The problem at this site is one of mixed chemistry. The surface to be covered offers small, greasy side chains for a binder to bury, but they sit among arginines and lysines that hold their charge and their water, with an occasional acid nearby. A binder has to fill the oily patches without stranding those charges.

The target is a metalloregulator of the ArsR/SmtB family from Pelagibacterium, a class of transcription factors that typically release DNA when they bind metal ions. The binder is a nanobody, numbered sequentially along the chain shown. Its three variable loops, CDR1, CDR2 and CDR3, make the contacts. All structures here are models, and every reported effect on binding comes from a computed interface score, not from an experiment.

Target sequence: MTEIGVIGANSVVSTQDRNSVIFTAISDPHRRAIVERLARNGPMTVGELSTPFAISAPAISRHLKVLEAAGVVRRTVDRQWRVCQLELAGLRQVRSWLETVLTAND

Starting nanobody: QVQLQESGGGLVQPGGSLRLSCAASGSVFSIVLTGWYRQAPGKQRELVAAINVVDRKNYADSVKGRFTISRDNAKNTVYLQMNSLKPEDTAVYYCTALNALTALDYWGQGTQVTVSS

Modelled complex:
């Protein structure tokens, strides 16, 4: 109610959709593992990210497509290699929302 | 469950313009990539344009400079503005959406675009 009670039309849906997109993108354990590896190691090629997972290479590629589409990962060129790296803006938005919820009882 | 409804196809003369629309309904909050594929008679389906949630856009080389993809989040609608149309652009155009929850692509029924004198 409070999130949409004063706003005309559809702008509130847009904000919630952004958080929902990020949460959905990282809801899968394999996608979280990919994010964690990129956080630890910096940019990595798709080949490097595919090993050593217990799932198939096509499944890893589909997970990367979801992460890239959600704006959590982007593909860039590091020298001559195509690499995946984290984009932090969406994750920081979710962190900010969590911080708001967690500090509401202070 | 995502339903995609295309509109805006039709017959147009070479050099003309069309704007395709794709309205998404159902569980739209998980859509992370929306775009357009086309299939001409006797050819394989090919990507035309796509746009993700942070407005990063990709285009096929054959349409760069002539086609523009855009999104209206308030209407859950994606548009393809097609300018300087050529007979080679004649195809059925399909709207697609990637759902992050299922990791599956959803497809519309297609809309015919015909570029002919």
């Amino acid at each position: 109610m409070t999130e949409i009670g004063v706003i005309g039309a559809n702008s509130v849906v847009s904000t919630q959709d952004r958080n929902s997109v990020i949460f959905t993108a990282i809801s899968d354990p394999h996608r979280r593992a990919i994010v964690e590896r990129l956080a630890r190691n910096g940019p990595m090629t798709v080949g490097e990210l595919s090993t050593p997972f217990a799932i198939s290479a096509p499944a890893i590629s589909r997970h990367l497509k979801v992460l890239e589409a959600a704006g959590v990962v982007r593909r860039t060129v590091d020298r001559q290699w195509r690499v995946c790296q984290l984009e932090l803006a969406g994750l920081r938005q979710v962190r900010s929302w969590l911080e708001t919820v967690l500090t509401a009882n202070d | 469950q995502v339903q995609l409804q295309e509109s805006g196809g039709g017959l147009v003369q070479p050099g003309g313009s069309l704007r395709l629309s794709c309205a998404a309904s159902g569980s739209v909050f998980s859509i992370v990539l929306t775009g357009w594929y086309r299939q001409a008679p006797g050819k394989q389906r090919e990507l035309v344009a796509a746009i993700n949630v942070v407005d990063r856009k990709n285009y096929a080389d054959s349409v760069k400079g002539r086609f523009t993809i855009s999104r209206d989040n308030a209407k859950n609608t994606v548009y393809l503005q097609m300018n300087s149309l050529k007979p080679e652009d004649t195809a059925v155009y399909y709207c697609t959406a990637l759902n992050a929850l299922t990791a599956l692509d959803y497809w519309g029924q297609g809309t015919q675009v015909t570029v002919s004198s």

In the starting model, the binder's Val32 (CDR1) and Val53 (CDR2) lay against the target's small hydrophobic residues, Leu98 (CDR3) covered the target's Lys65 and Val66, and two salt bridges flanked them: binder Arg56 with target Glu87, and binder Asp105 with target Lys65.

Trial 1 was Asn52Thr, in CDR2. Asn52 hydrogen-bonded through its side chain to the backbone of the target's Glu68 and also touched the target's Ala69. The variant was predicted to associate more readily than the starting design, and Thr52 was carried forward. Threonine kept the Ala69 contact but lost the hydrogen bond, and binder Val32 and Val53 both let go of target Ala70. The listed contacts therefore do not explain the gain.

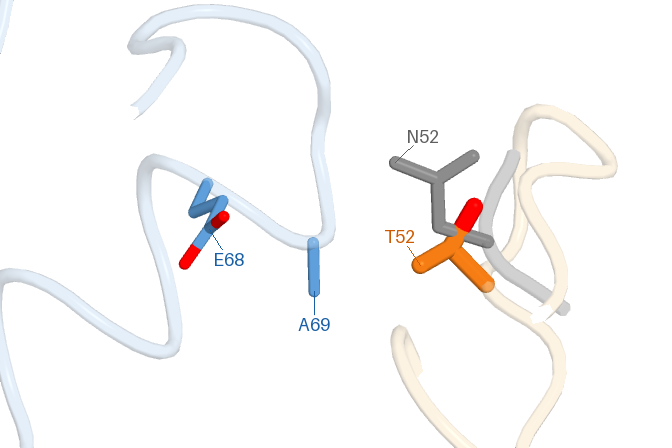
Close-up of Asn52Thr near the target's Glu68 and Ala69, with the old side chain in gray, the new one in orange and the target's residues in blue. In every panel, a dashed line is a polar contact in that particular model; only those that persist from model to model count as bonds in the text.

Trial 2 was Val32Phe, in CDR1, where the valine rested on the target's Ala69. Set against the working design, the variant was predicted to bind much more weakly, and Val32 stayed. No dependable placement of the complex emerged, so there are no new contacts to read. The larger ring may have lacked room in this setting.

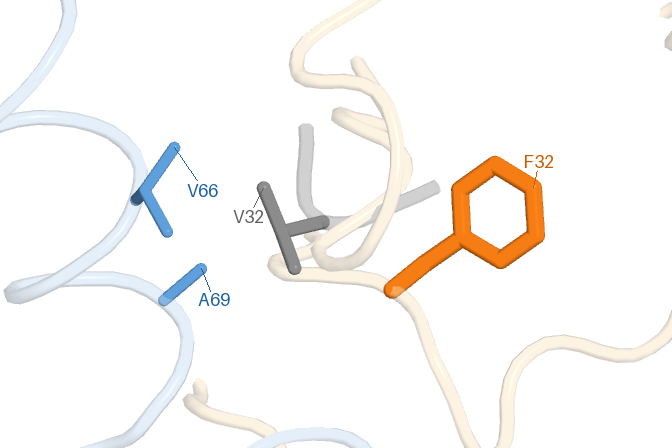
Close-up of Val32Phe, with the target's Val66 and Ala69.

Trial 3 paired Ser30Leu in CDR1 with Thr52Val in CDR2. Ser30 only grazed the target's Thr24, while Thr52 lay against Ala69. With both mutations made, binding was predicted to be far poorer, and neither was kept. The model could not settle on an arrangement, and the pair does not show which change was responsible.

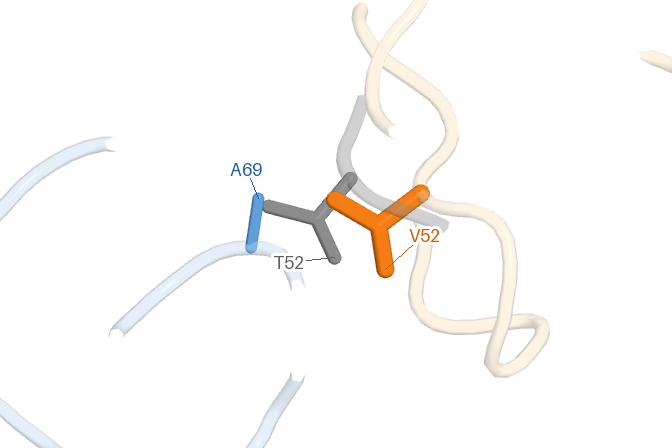
Close-up of Thr52Val, with the target's Ala69.

Trial 4 returned to position 30 with Ser30Tyr, replacing the serine that just reached the target's Thr24. The predicted interaction benefited, and Tyr30 joined the working design. The tyrosine now made full contact with Thr24, while binder Leu101 gave up its own contact there. A broad aromatic side chain probably covers this spot better than a small serine.

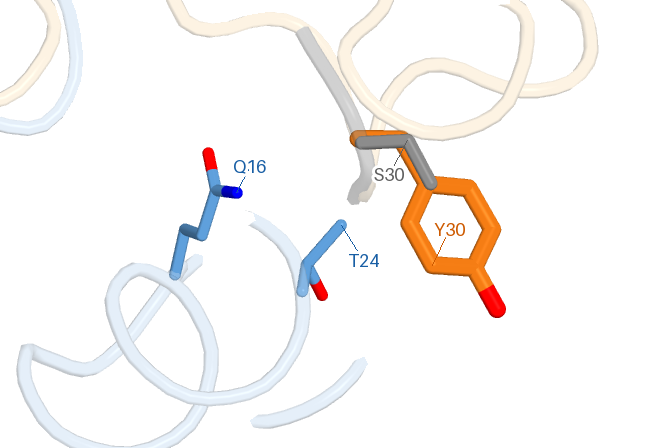
Close-up of Ser30Tyr, with the target's Gln16 and Thr24.

Trial 5 combined Val32Phe with Val53Ala. Val32 touched the target's Ala69, and Val53 touched its Val21. The double variant was predicted to associate less readily than the working design, so both valines stayed. Phe32 did reach the target's Val21, Thr24 and Ala70, and Ala53 still met Val21. Binder Asn73 also gained a hydrogen bond to the target's Thr15. The smaller alanine may have buried less surface, but the pair leaves that unproven.

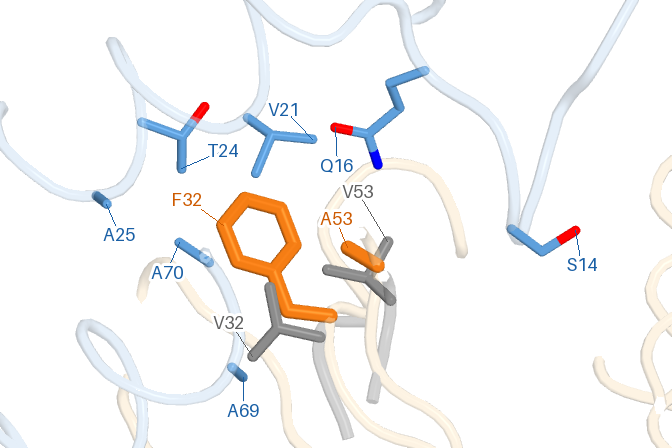
Close-up of Val32Phe and Val53Ala, with the target's Ser14, Gln16, Val21, Thr24, Ala25, Ala69 and Ala70.

Trial 6 combined Val32Phe with Ala103Thr, in CDR3. Val32 still sat on the target's Ala69, and Ala103 lay loosely near Arg31, Arg62 and Val66. Compared with the working design, the variant was predicted to bind tighter, and both mutations were carried forward. Phe32 spread over the target's Val21, Thr24, Val66 and Ala70. Thr103 hydrogen-bonded to Arg62 and also touched Val66, whereas the backbone hydrogen bond from binder Ala100 to target Arg31 was lost. An aromatic ring on a greasy patch and a hydroxyl beside an arginine are both sensible matches, though their shares cannot be separated.

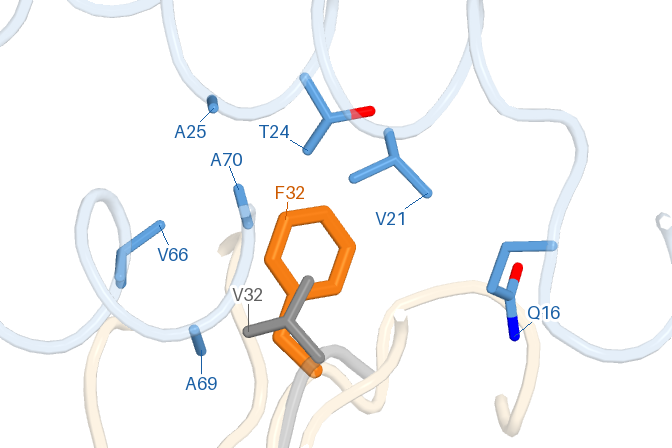
Close-up of Val32Phe, with the target's Gln16, Val21, Thr24, Ala25, Val66, Ala69 and Ala70.

Trial 7 made three mutations: Phe32Gly, Leu33Val and Asp55Glu. Phe32 covered the target's Val21, Thr24, Val66 and Ala70, Leu33 skimmed Lys65 and Ala69, and Asp55 had no lasting contact. With these changes, binding was predicted to be far poorer, and all three were dropped. The model gave no trustworthy pose. Glycine has no side chain to replace the ring's contacts, which may be a large part of the loss.

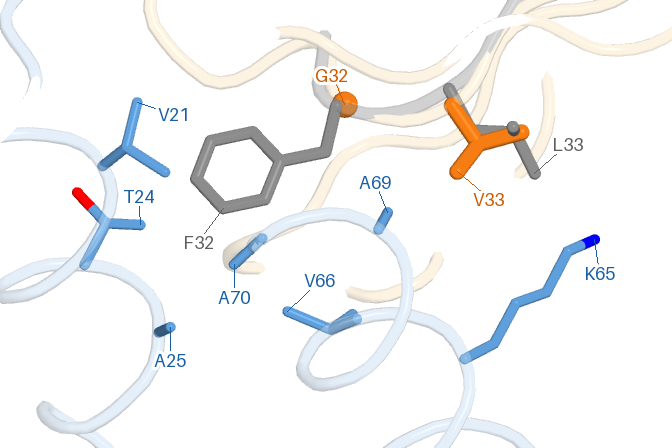
Close-up of Phe32Gly and Leu33Val, laid onto the earlier design's pose, with the target's Val21, Thr24, Ala25, Lys65, Val66, Ala69 and Ala70.

Trial 8 paired Phe32Ile with Asp105Gln. Phe32 had the four contacts just described, and Asp105 formed a salt bridge with the target's Lys65. The predicted interaction suffered badly, and the working design was left unchanged. Ile32 touched only Val66 and Ala69, and Gln105 kept a hydrogen bond to Lys65 but no salt bridge. Lost aromatic surface and lost charge pairing could each have contributed.

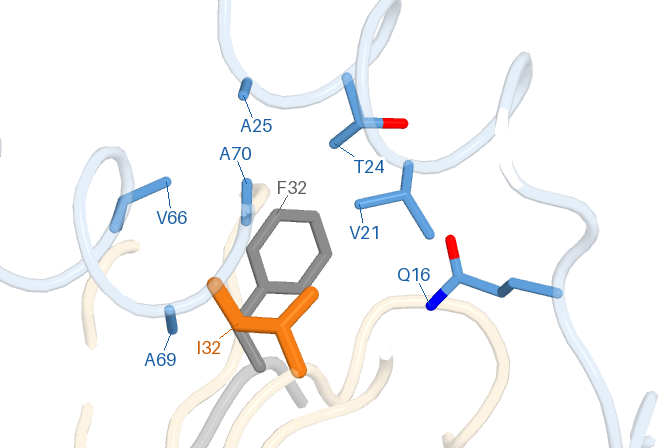
Close-up of Phe32Ile, with the target's Gln16, Val21, Thr24, Ala25, Val66, Ala69 and Ala70.

Trial 9 made Ile31Gly in CDR1 with Leu98Glu and Ala100Leu in CDR3. Ile31 brushed the target's Gln16, Leu98 covered Lys65 and Val66, and Ala100 met Val66. The triple variant was predicted to associate far less readily than the working design, and nothing was kept. No firm pose resulted. A glutamate could attract Lys65 but is a poor partner for Val66, which may have mattered among the three changes.

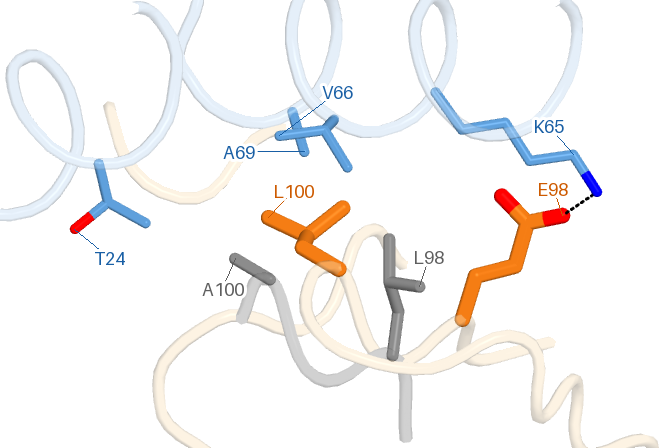
Close-up of Ala100Leu and Leu98Glu, with the target's Thr24, Lys65, Val66 and Ala69.

Trial 10 made Leu33Glu and Thr34Val in CDR1 with Asn99Asp in CDR3. Leu33 came only lightly near the target's Lys65 and Ala69, and the other two had no steady contact. Against the working design, the variant was predicted to bind tighter, and all three mutations were adopted. Contacts at these positions stayed essentially as they were, though the pose shifted and binder Val53 left the target's Gln16. Two added negative charges may suit a target face rich in lysine and arginine, but the contacts do not prove it.

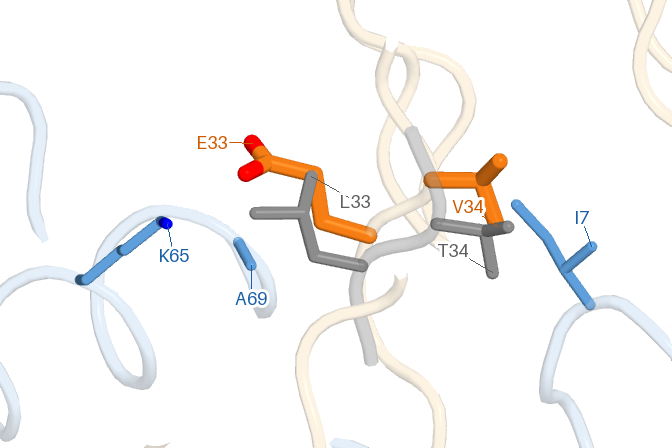
Close-up of Leu33Glu and Thr34Val, with the target's Ile7, Lys65 and Ala69.

Trial 11 paired Ile31Tyr with Glu33Tyr. Ile31 now had no steady target contact, and Glu33 lay near Lys65 and Ala69. With both tyrosines in place, binding was predicted to be much poorer, and the working design kept Ile31 and Glu33. The complex could not be placed reliably. Losing the acid near Lys65 is one possible cause, and crowding from two large rings is another.

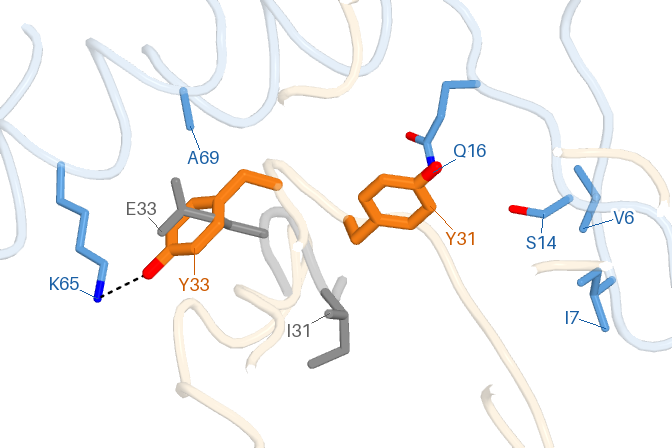
Close-up of Glu33Tyr and Ile31Tyr, with the target's Val6, Ile7, Ser14, Gln16, Lys65 and Ala69.

Trial 12 paired Phe32Ile with Thr52Phe. Phe32 touched the target's Val21, Thr24, Val66 and Ala70, and Thr52 touched Ala69. The predicted interaction suffered greatly, and both mutations were discarded. Ile32 kept Val66 and met Ala69, and Phe52 stayed on Ala69. As the pose moved, binder Thr103 lost its hydrogen bond to target Arg62, and binder Leu104 left that arginine too. The new ring at 52 did not make up for the one removed at 32.

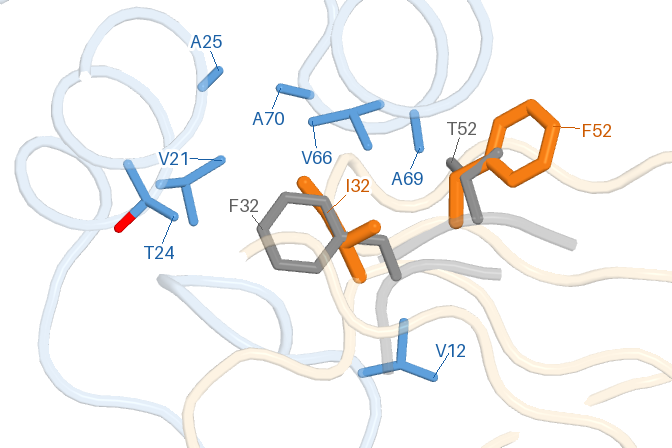
Close-up of Phe32Ile and Thr52Phe, with the target's Val12, Val21, Thr24, Ala25, Val66, Ala69 and Ala70.

Trial 13 tested Phe32Val alone, with the same four contacts at stake. The variant was predicted to associate less readily than the working design, and Phe32 remained. Val32 held only Ala69. The pose shifted, and binder Val34, Arg71 and Asn76 found new contacts with the target's Val12 and Val13. Valine's smaller surface probably covers too little of this patch.

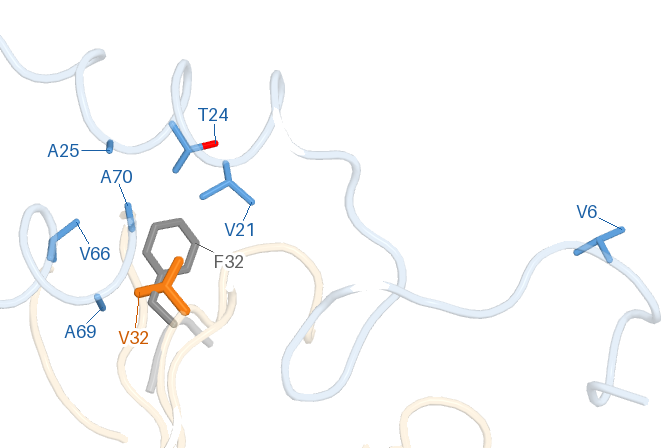
Close-up of Phe32Val, with the target's Val6, Val21, Thr24, Ala25, Val66, Ala69 and Ala70.

Trial 14 paired Tyr30Leu with Phe32Leu. Tyr30 sat on the target's Thr24, next to the patch covered by Phe32. Next to the working design, the double variant was predicted to bind far more weakly, and both aromatic residues stayed. Leu30 reached Val21 and Thr24, but Leu32 kept only Val66, and binder Thr103 and Leu104 lost their contacts with target Arg62. Leucine is greasy enough, yet it lacks the flat breadth of an aromatic ring.

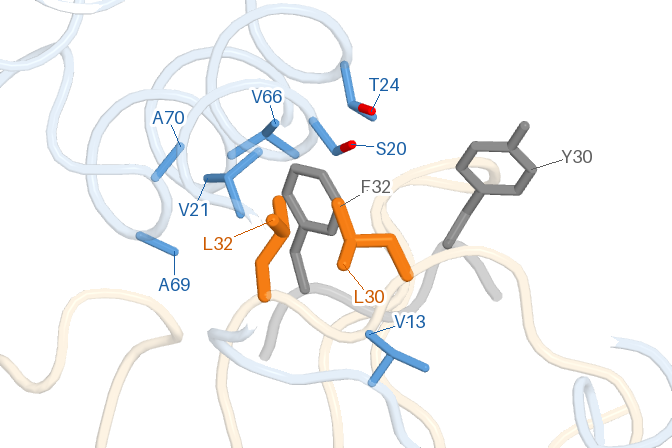
Close-up of Phe32Leu and Tyr30Leu, with the target's Val13, Ser20, Val21, Thr24, Val66, Ala69 and Ala70.

Trial 15 was Phe29Tyr, at a CDR1 position with no steady target contact. With this mutation, binding was predicted to be comparable, and Phe29 was retained. The pose shifted a little, and Tyr29 came just within reach of the target's Ser20. One added hydroxyl at the margin appears to change little.

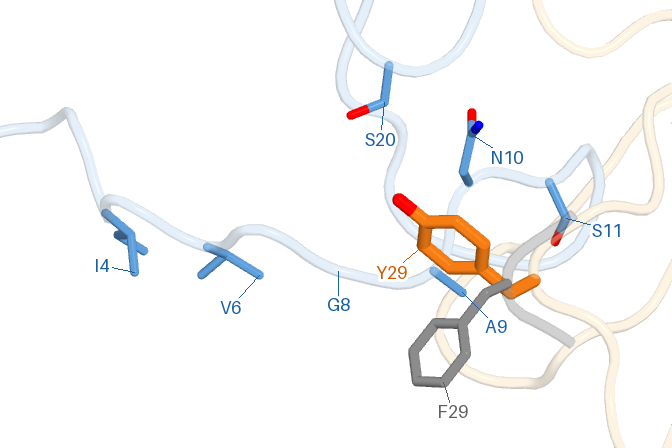
Close-up of Phe29Tyr, with the target's Ile4, Val6, Gly8, Ala9, Asn10, Ser11 and Ser20.

Trial 16 paired Tyr30Lys with Arg56Glu. Tyr30 covered the target's Thr24, and Arg56 formed the salt bridge with Glu87. The predicted interaction suffered severely, and neither mutation was kept. No convincing pose was found. Glutamate at 56 would put like charge near Glu87, a likely penalty, although the lysine at 30 may share the blame.

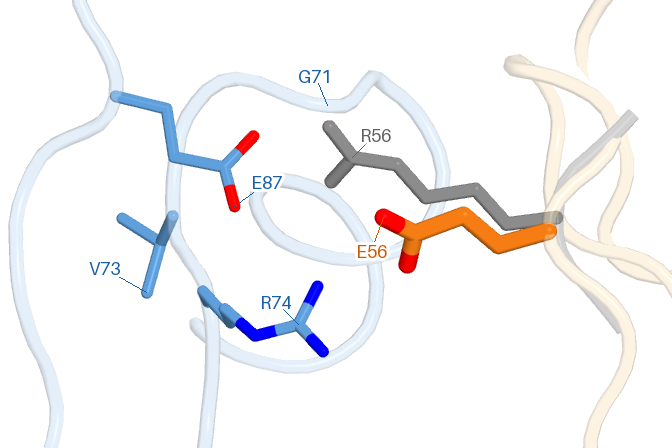
Close-up of Arg56Glu, laid onto the earlier design's pose, with the target's Gly71, Val73, Arg74 and Glu87.

Trial 17 was Ile51Pro, in CDR2, at a residue without steady target contact. The variant was predicted to associate far less readily than the working design, and Ile51 stayed. The model offered no reliable complex. Proline restricts the backbone, so it may have disturbed the loop that presents the neighboring contact residues.

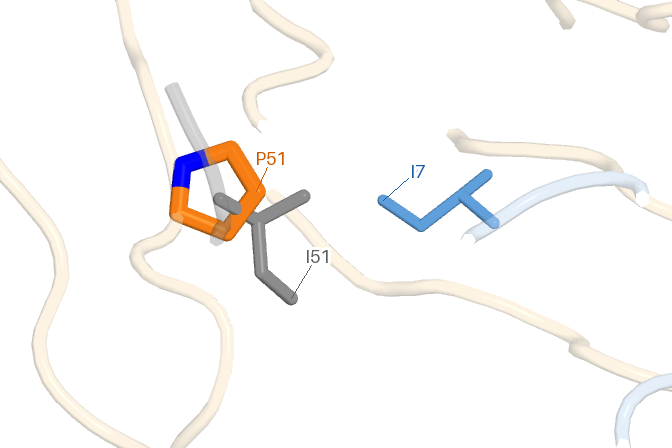
Close-up of Ile51Pro, laid onto the earlier design's pose, with the target's Ile7.

Trial 18 made Val28Ala, Ile51Val and Thr103Ile. The first two positions lacked steady contact, while Thr103 hydrogen-bonded to the target's Arg62 and touched Val66. Measured against the working design, the triple variant was predicted to bind much more weakly, and all three changes were rejected. Its pose was too uncertain to interpret. Isoleucine's side chain cannot hydrogen-bond to Arg62, a plausible part of the loss.

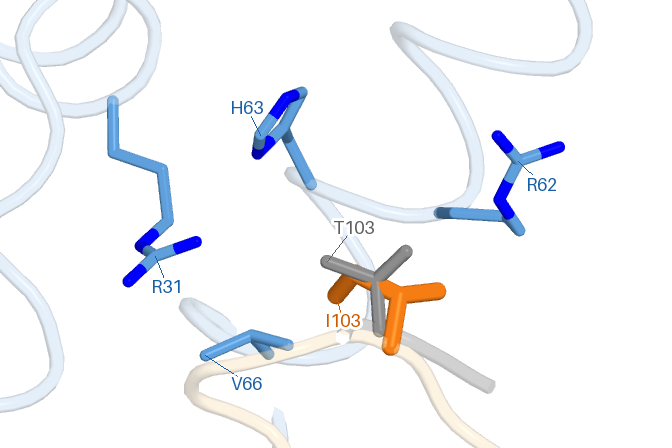
Close-up of Thr103Ile, laid onto the earlier design's pose, with the target's Arg31, Arg62, His63 and Val66.

Trial 19 was Val54Ile, in CDR2, where the valine touched the target's Arg18 and Ala70. Binding was predicted to be comparable, and Val54 was kept. Ile54 held Ala70 but not Arg18 as the pose shifted slightly. One more methylene on an already greasy side chain seems to have made no real difference.

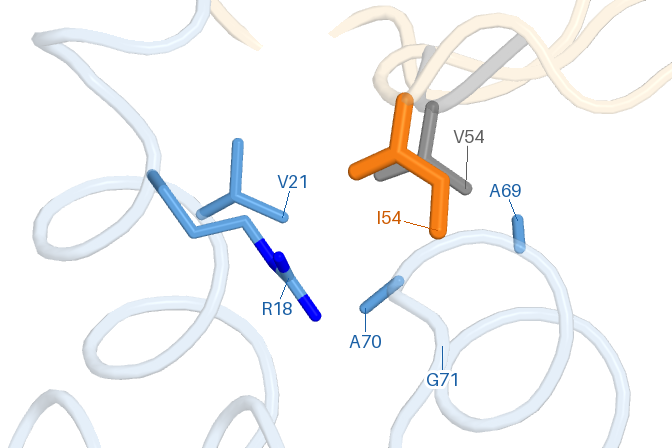
Close-up of Val54Ile, with the target's Arg18, Val21, Ala69, Ala70 and Gly71.

The working design at this point was the best overall. It carries Ser30Tyr, Val32Phe, Leu33Glu, Thr34Val, Asn52Thr, Asn99Asp and Ala103Thr, and it is predicted to bind far better than the starting nanobody, with moderate confidence in the modelled interface.

Best design: QVQLQESGGGLVQPGGSLRLSCAASGSVFYIFEVGWYRQAPGKQRELVAAITVVDRKNYADSVKGRFTISRDNAKNTVYLQMNSLKPEDTAVYYCTALDALTTLDYWGQGTQVTVSS

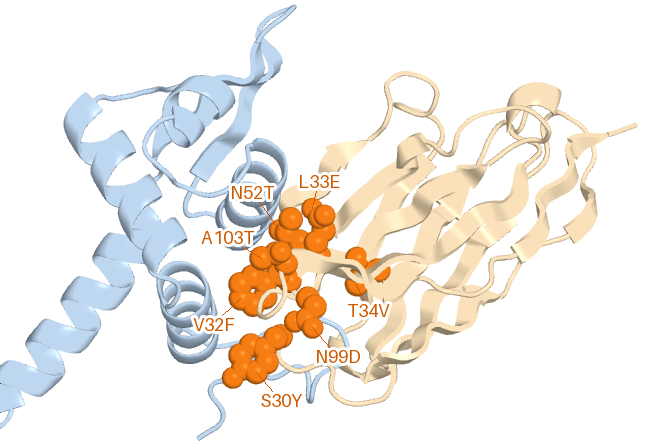
The whole complex, with the target in pale blue, the binder in pale orange and the side chains that differ from the start shown as orange spheres.

For this target, the predictions favor a broad aromatic center in CDR1. Phe32 spans the target's Val21, Thr24, Val66 and Ala70; valine alone was worse there, and isoleucine, leucine and glycine all appeared in variants that fared far worse. Phenylalanine is not favorable in every setting, however: it helped only alongside Thr103, after failing without it. Tyr30 improved on serine by itself, while leucine and lysine at 30 appeared only in failing combinations.

Around that center, the predictions favor polar or charged partners matched to the target: Thr103 for Arg62, Asp105 for Lys65 and Arg56 for Glu87. Replacing any of them coincided with a large loss, always with other changes present. Leu98, over Lys65 and Val66, is best left hydrophobic on similarly shared evidence. Compact Thr52 beside Ala69 was favored over asparagine, and valine or phenylalanine there appeared only in failing pairs. Val53 is best kept against Val21, since alanine came with a loss in a pair. Position 54 accepts valine or isoleucine equally.

Acids at 33 and 99 look compatible with this basic surface, but they arrived together with Val34, so their separate value is unknown. The changes to avoid are trimming the ring at 32, reversing the charge at 56 and putting proline at 51, where even a residue without steady target contact seems to matter.